Designing a nanobody against a polyketide cyclase

The target is a polyketide cyclase from a bacterium of the Terrabacteria group, possibly a single domain of a larger protein.

Target sequence: MQLANVHERTFHATPDQIGALLADLDAIWPAHITPAPRPQGGLLDAPPMLWQEFVRPGAARAFRVVAPPGIRGEHWFEVWRVEGGAVLRHTIAGEASGEYETIWRERIEPVHDRVLEALFDNLGSLLELH

The binder is a nanobody of 124 residues, and its starting sequence is: QVQLVESGGGLVQPGGSLRLSCAASGFTSDSYIMAWFRQAPGKEREGVSWLNTLTGRTTYVDSVKDRFTISRHNANNTVYLQMNMLKPEDTAIYYCAAVDLDFIFFVGEEGFYWGQGTQVTVSS

Predicted complex (target, then binder):
């Protein structure tokens, strides 16, 4: 099963202003949807092998997911100038197999859609403060 | 707060056995993967075994298949890795990990959790 998911929104801001907020995802994280805190301390080494940030040409930030077996892909932010502002896009491209086809449809994608749109709402609110 | 604490590492001879434990607490989701990873000296961290807590399905890399068994004690949310027929190439720091599947394609490190690791040394 091929995975594809795209969210985009236009803001009254420059690409650089949006990019600065994307550099600190904790500041725009929608804590009201995911109340569980992120882990602090206890990690001794490099980032988890389940995902990694990497350089994707044309992306503001890009991430790769390689585990667990049965679901994988890439997801990235793109920002570009338009008349009167900038567009922010987030894309998922990947694949799911076996039990992860149902898990994607029924759990992963619905949660992602809610969290990502709330993240864009928070980003927009912070842009209005400037 | 999600916490993972590994134990049960040590020194064993080739052909020996160890059982690793991962005490897990603080989960609020029922859709997560418990996993074991390892990092040998001078190598990248690699996945070893996975347990899908939603479906009960287990998965192993080929190099440990039929030698290692991942299991879960439901009552106290503890995950085990039974390691049999240990070889010198199994020498590594072993990490317990958890992935909240709802956040697997989110930005940053949300939904990814790691323990501190436990050393396994297989040597004559």
């Amino acid at each position: 099963m091929q995975l594809a998911n795209v969210h985009e929104r236009t803001f009254h801001a420059t690409p650089d202003q949006i990019g600065a907020l994307l550099a600190d995802l904790d500041a725009i994280w929608p804590a009201h949807i995911t109340p569980a805190p992120r882990p602090q301390g206890g990690l001794l080494d490099a980032p988890p092998m389940l995902w990694q940030e990497f350089v994707r040409p044309g992306a503001a930030r890009a991430f790769r997911v390689v585990a667990p077996p049965g679901i994988r892909g890439e997801h990235w932010f793109e920002v570009w100038r338009v008349e009167g502002g900038a567009v922010l896009r987030h894309t998922i491209a990947g694949e799911a197999s076996g039990e992860y086809e149902t898990i994607w449809r029924e759990r992963i994608e619905p949660v992602h859609d809610r969290v990502l749109e709330a993240l864009f709402d928070n980003l927009g609110s912070l842009l209005e403060l400037h | 707060q999600v916490q993972l604490v590994e134990s049960g590492g040590g020194l064993v001879q080739p052909g020996g056995s160890l059982r690793l434990s991962c005490a897990a607490s603080g989960f609020t989701s029922d859709s997560y993967i418990m996993a074991w990873f390892r990092q040998a000296p001078g190598k990248e961290r690699e996945g070893v075994s996975w347990l899908n807590t939603l479906t009960g399905r287990t998965t192993y890399v080929d190099s440990v298949k039929d030698r290692f068994t991942i299991s879960r004690h439901n009552a106290n949310n503890t995950v085990y890795l039974q390691m049999n027929m240990l070889k010198p190439e199994d020498t590594a720091i072993y990490y317990c990990a958890a992935v909240d599947l709802d956040f697997i394609f989110f930005v940053g490190e949300e939904g990814f959790y790691w323990g501190q690791g436990t050393q396994v040394t297989v040597s004559s």

Residues are numbered sequentially along each chain, without an antibody numbering scheme. The site on the target combines strand residues such as Trp51, Val65 and His75, a helical stretch including Glu99, Tyr100, Arg107 and Val111, and loops bearing Trp29, Leu50 and Pro68.

Every structure and every effect on binding described here comes from calculation, not experiment. Each step edits the template, meaning the best design so far, and is judged against it.

1. What does L54Y do to the binder's CDR2, where Leu54 rests against the target's Ile103? The predicted effect is neutral, and the template stays. The tyrosine keeps Ile103 and also reaches the target's Arg107, so this position seems to have room for a ring without needing one.

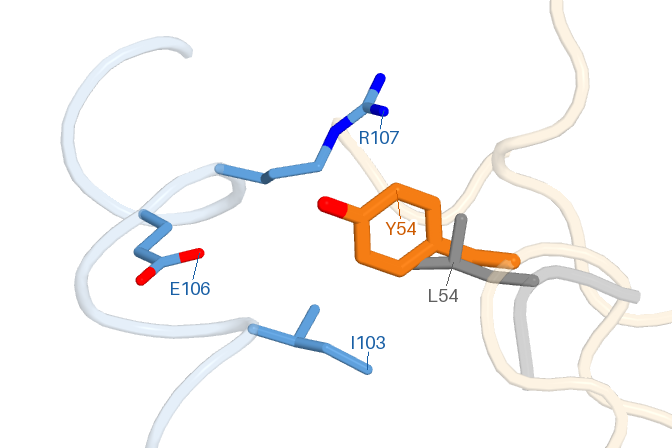
L54Y beside the target's Ile103, Glu106 and Arg107, with the old side chain gray, the new one orange and target residues blue. Only one of the repeated predictions is pictured each time, with dashes for its possible hydrogen bonds; the text goes by what most predictions agree on, which may be fewer bonds.

2. In CDR3, Phe103 lies against the target's Thr34 and Val111, so how does F103Y fare? The calculation has no real preference, and the edit is not kept. The added hydroxyl allows a hydrogen bond to Thr34, and the ring meets the target's Pro37 while leaving Val111. These gains and losses may simply cancel.

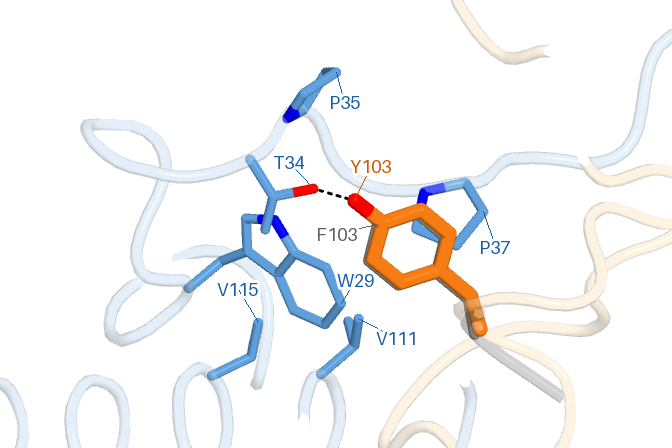
F103Y with the target's Trp29, Thr34, Pro37 and Val111.

3. Does it matter if R57K exchanges one positive side chain for another in CDR2, where Arg57 touches the target's Glu99? Predicted binding is essentially unchanged, so arginine remains. Lysine forms a salt bridge with Glu99, but a charge pair near solvent often gains little, because both partners must give up water.

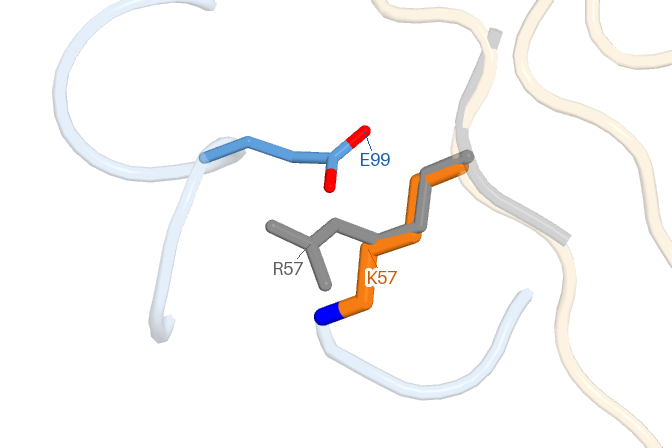
R57K next to the target's Glu99.

4. What if F103M puts a flexible chain in place of the CDR3 ring that touches the target's Thr34 and Val111? The predicted effect is again neutral, and the template is unchanged. Methionine gives up both partners and settles against the target's Trp29. As with tyrosine, the position appears able to swap one contact for another at little cost.

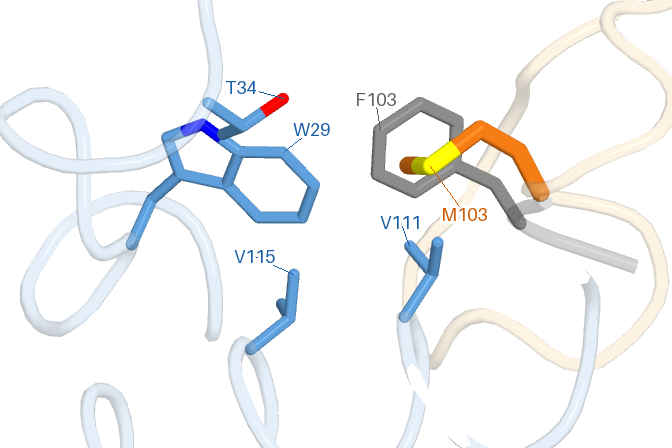
F103M with the target's Trp29, Thr34, Val111 and Val115.

5. Thr55 in CDR2 touches the target's Glu99 and hydrogen-bonds to it, so what follows from T55Y? The edit is predicted to diminish binding and is dropped. The variant cannot be placed reliably on the target, which leaves its contacts unknown. A large ring may fit poorly where a compact threonine sits close to the helix.

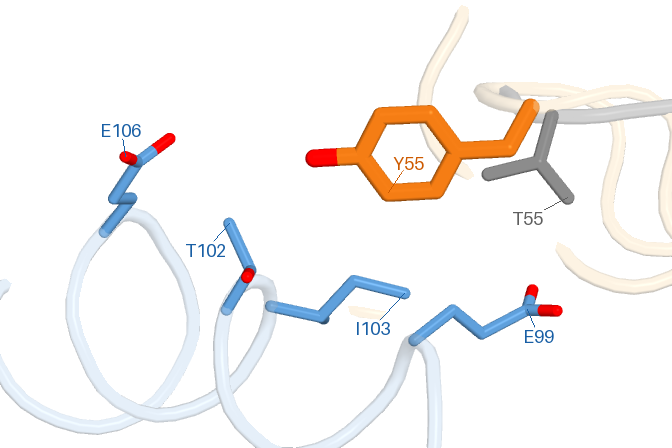
T55Y near the target's Glu99, Thr102, Ile103 and Glu106.

6. How does CDR3 respond to F106N, given that Phe106 nestles among the target's Trp29, Val111, His112 and Val115 and bonds through its backbone to His75? The calculation disfavors the edit, and phenylalanine stays. No trustworthy model of the complex emerges. The likely problem is that a small polar amide is a poor filler for a largely nonpolar recess.

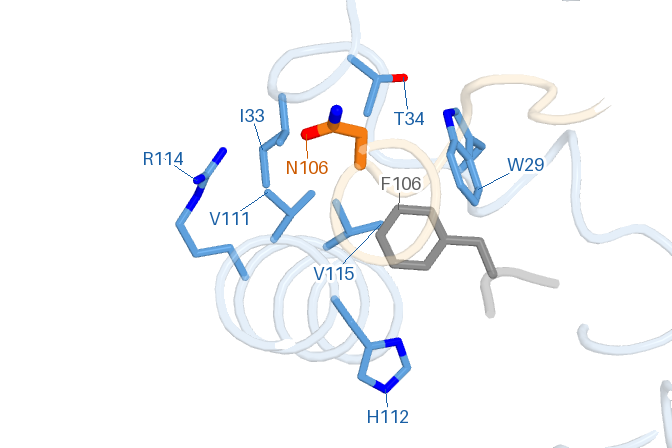
F106N laid onto the template's pose, with the target's Trp29, Val111, His112 and Val115.

7. What happens when D102N removes the charge from Asp102, a CDR3 residue that forms a salt bridge with the target's Arg107 and touches Val111? The edit is predicted neither to boost nor to diminish binding, and it is set aside. Asparagine keeps Val111 and loses the bridge. That charge pair seems dispensable, perhaps because the binder's Asp30 also pairs with Arg107 in the template.

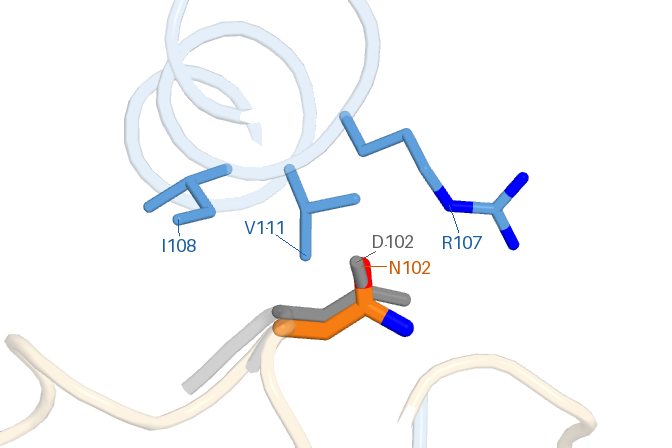
D102N with the target's Arg107, Ile108 and Val111.

8. Gly108 in CDR3 only grazes the target's Leu25, Trp51 and Phe63, so what comes of giving it a side chain with G108V? The predicted effect is negligible, and glycine is retained. Valine does make contact with the target's Leu25 and Trp29. Any benefit may be offset by the loss of glycine's backbone freedom.

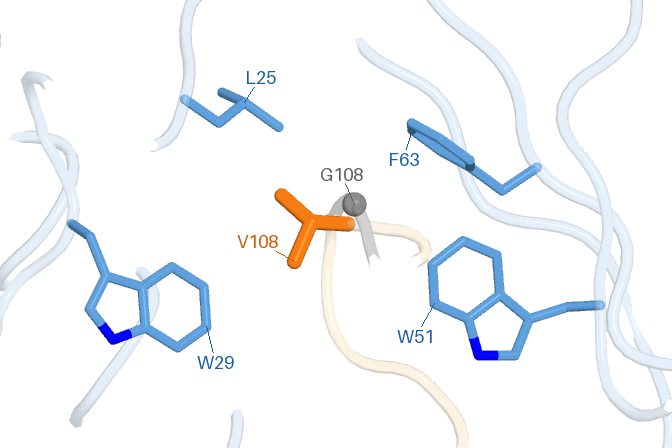
G108V among the target's Leu25, Trp29, Trp51 and Phe63.

9. What does F103L/F106L/F112T do to CDR3? Phe103 touches the target's Thr34 and Val111, Phe106 sits among Trp29, Val111, His112 and Val115, and Phe112 lies against Leu50 and Trp51. The combination is predicted to boost binding and becomes the template. Leu103 now meets the target's Trp29 and Pro37, while Thr112 keeps only Leu50. Leu106 holds on to Trp29, His112 and Val115, though the backbone bond to the target's His75 disappears. Smaller side chains may let the loop seat more comfortably, but no single edit can be credited. Read alongside step 6, the result suggests that binder position 106 needs nonpolar character more than a ring.

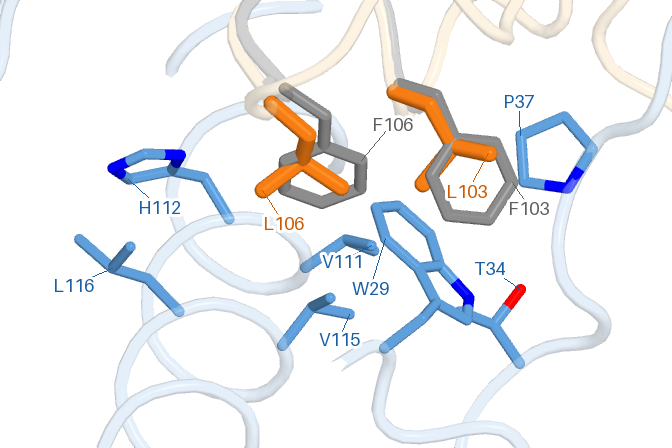
F106L and F103L with the target's Trp29, Pro37, Val111, His112 and Val115.

10. Asn52 in CDR2 hydrogen-bonds to the target's Glu99 and Tyr100, so how does the nonpolar replacement N52V compare? The predicted effect is positive, and the edit is carried forward. Valine leans on the target's Pro68. The asparagine's hydrogen bonds vanish, as does the one from the binder's Thr55 to Glu99. Those bonds may barely have repaid the cost of shedding water, making a small hydrophobic group the better fit.

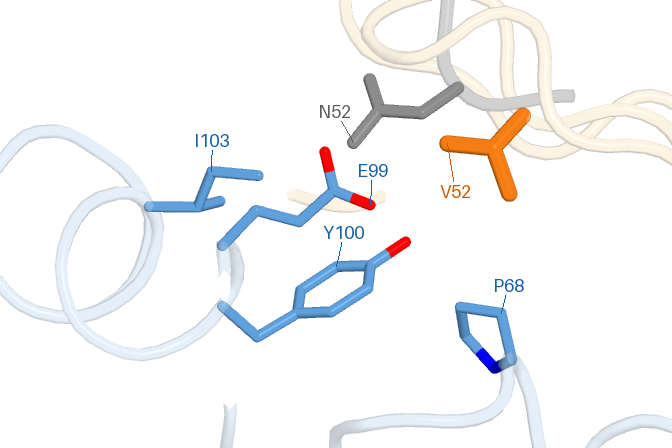
N52V with the target's Pro68, Glu99, Tyr100 and Ile103.

11. What is the effect of V99I, which adds one carbon to a CDR3 residue touching the target's Leu50 and Trp51? It is disfavored by the calculation, so valine stays. Isoleucine has the same partners, while contacts elsewhere reshuffle and the binder's Val52 leaves the target's Pro68. The extra bulk may nudge the binder, although the contacts offer no clear explanation.

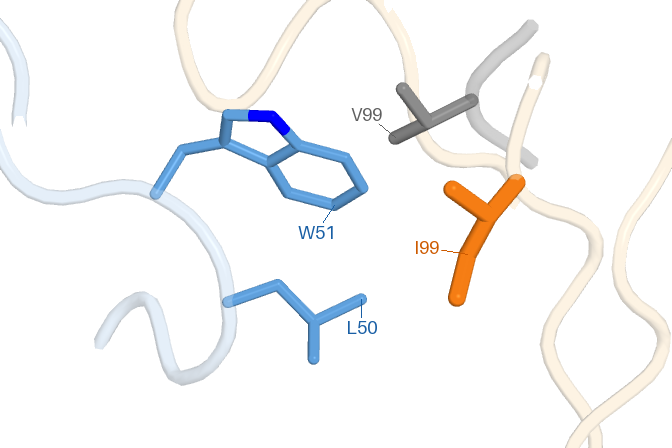
V99I against the target's Leu50 and Trp51.

12. In the current template, Arg57 touches the target's Glu99 and forms a salt bridge with it, so where does R57Y lead? It is predicted to boost binding, and the template now includes it. Tyrosine lies against both Glu99 and Tyr100 of the target. Nearby, the binder's Val52 moves from Pro68 to the target's Tyr100 and Ile103, and Thr55 also reaches Ile103. Since lysine made no difference in step 3, broad contact with this helical surface seems to count for more than a positive charge.

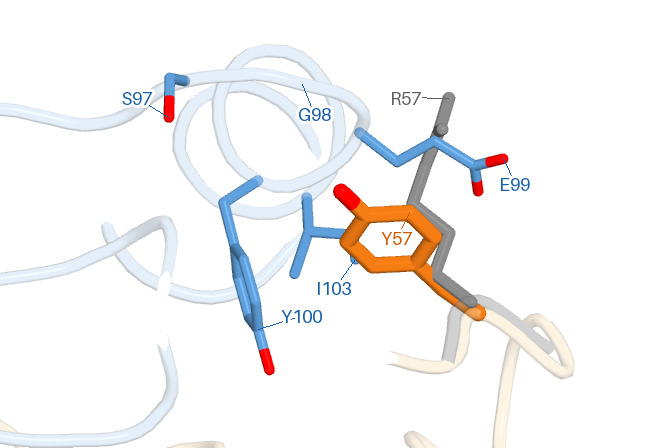
R57Y, with the old binder laid onto the new pose, beside the target's Gly98, Glu99, Tyr100 and Ile103.

13. How does I33R play out in CDR1, where Ile33 rests on the target's Pro68? The predicted effect is strongly negative, and the edit is discarded. The calculation finds no dependable arrangement of the two proteins. A long, charged side chain probably cannot be accommodated on this nonpolar patch.

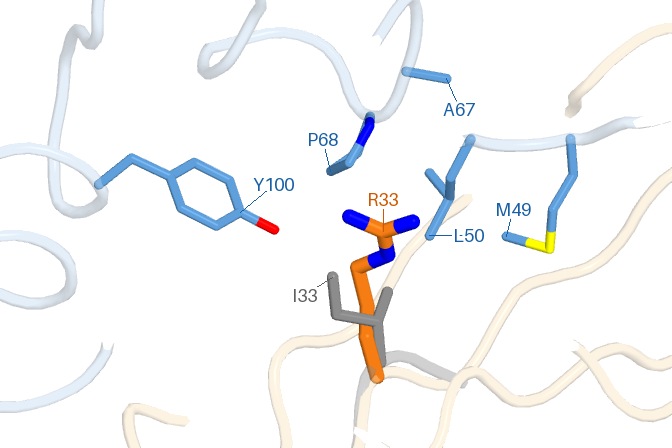
I33R laid onto the template's pose, with the target's Leu50, Ala67, Pro68 and Tyr100.

14. Val107 in CDR3 contacts the target's Trp29 and Trp51, so what does trimming it with V107A change? This edit is predicted to diminish binding and is not adopted. Alanine only brushes the tryptophans, and a backbone hydrogen bond between the binder's Glu109 and the target's Trp51 is lost. Valine's branched side chain probably fills the space and helps hold the loop in place.

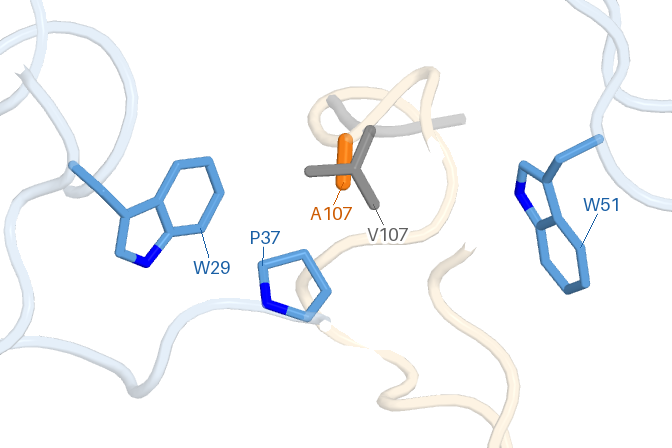
V107A with the target's Trp29, Pro37 and Trp51.

15. What does W50E mean for CDR2, whose Trp50 covers the target's Ala67, Pro68 and Pro69? The calculation heavily disfavors it, and tryptophan remains. The binder shifts on the target, and the glutamate ends up against the target's Leu50. The binder's Ile33 loses Pro68, and its Tyr57 loses Tyr100. Prolines pack well against a flat aromatic face, which a carboxylate cannot supply, so the tryptophan likely helps set the binder's orientation.

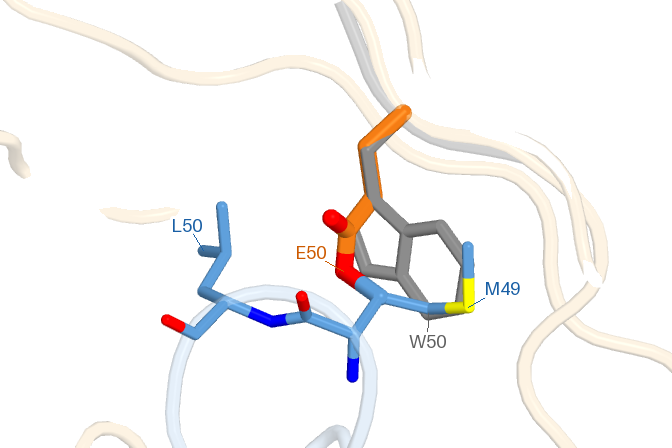
W50E, with the old binder laid onto the new pose, near the target's Met49 and Leu50.

16. How does CDR3 take F105Y/V107F/Y113E? Phe105 sits in a pocket formed by the target's Leu3, Val65, Ile71, His75, Ile92 and Trp104. Val107 touches the target's Trp29 and Trp51, and Tyr113 lies along Arg38 and Pro39, hydrogen-bonding to the Arg38 backbone. Together the edits are predicted to diminish binding sharply, so none is kept. The modelled complex is too uncertain to interpret. A buried hydroxyl, crowding at binder position 107 or the loss of the Tyr113 ring could each contribute, and this step cannot separate them.

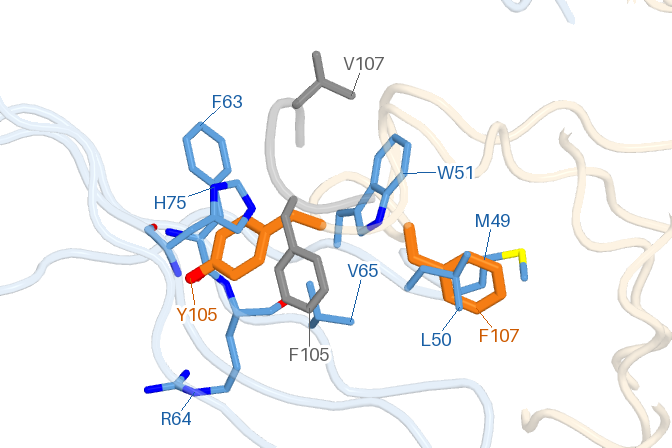
F105Y and V107F laid onto the template's pose, with the target's Trp51, Phe63, Val65 and His75.

17. Ser31 in CDR1 now makes only glancing contact with the target's Arg107, so what does S31N do? The edit is favored by the calculation and joins the template. Asparagine lies against Arg107, and the binder's Leu101 trades the target's Ile103 for Tyr100. The longer polar side chain plausibly covers more of the arginine while remaining comfortable near water.

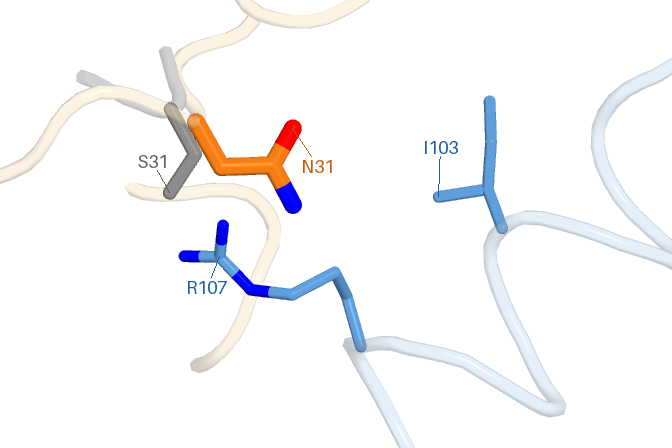
S31N with the target's Ile103 and Arg107.

The best design overall carries S31N/N52V/R57Y/F103L/F106L/F112T. It is predicted to bind far better than the starting nanobody, and its interface is modelled with confidence.

Final sequence: QVQLVESGGGLVQPGGSLRLSCAASGFTSDNYIMAWFRQAPGKEREGVSWLVTLTGYTTYVDSVKDRFTISRHNANNTVYLQMNMLKPEDTAIYYCAAVDLDLIFLVGEEGTYWGQGTQVTVSS

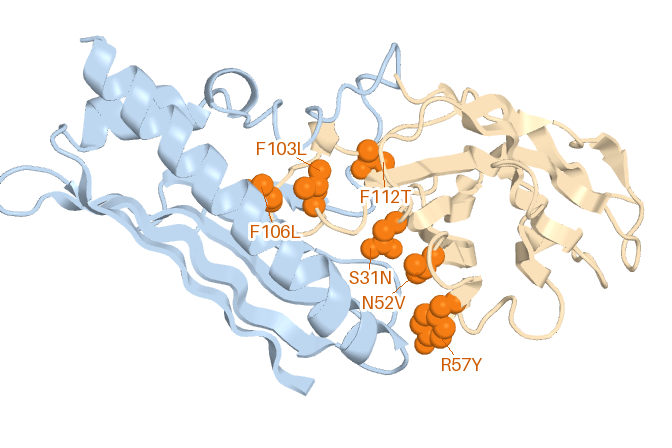
The whole final complex, with the target pale blue, the binder pale orange and the side chains that differ from the start as orange spheres.

What, then, does this target want from a binder? The predictions favor a largely hydrophobic CDR3. Its Phe105 fills the pocket around the target's Val65, Ile92 and Trp104, although that residue is never varied alone. Binder position 106 suits a nonpolar side chain against the target's Trp29 and Val115, and position 103 tolerates several fairly bulky ones. Valine is preferred to alanine at binder position 107 and to isoleucine at 99, both beside the target's Trp51.

Outside CDR3, the predictions favor keeping the binder's Trp50 and Ile33 over the target's loop at Pro68. Facing the target's Glu99, Tyr100 and Ile103, they favor valine at binder position 52, a compact threonine at 55 and tyrosine at 57. Asparagine at binder position 31 suits the target's Arg107.

The calculation argues against charge at binder positions 33 and 50, a small polar residue at 106, a large ring at 55 and the combination F105Y/V107F/Y113E. In these models, a close nonpolar fit generally matters more than an individual salt bridge or side-chain hydrogen bond.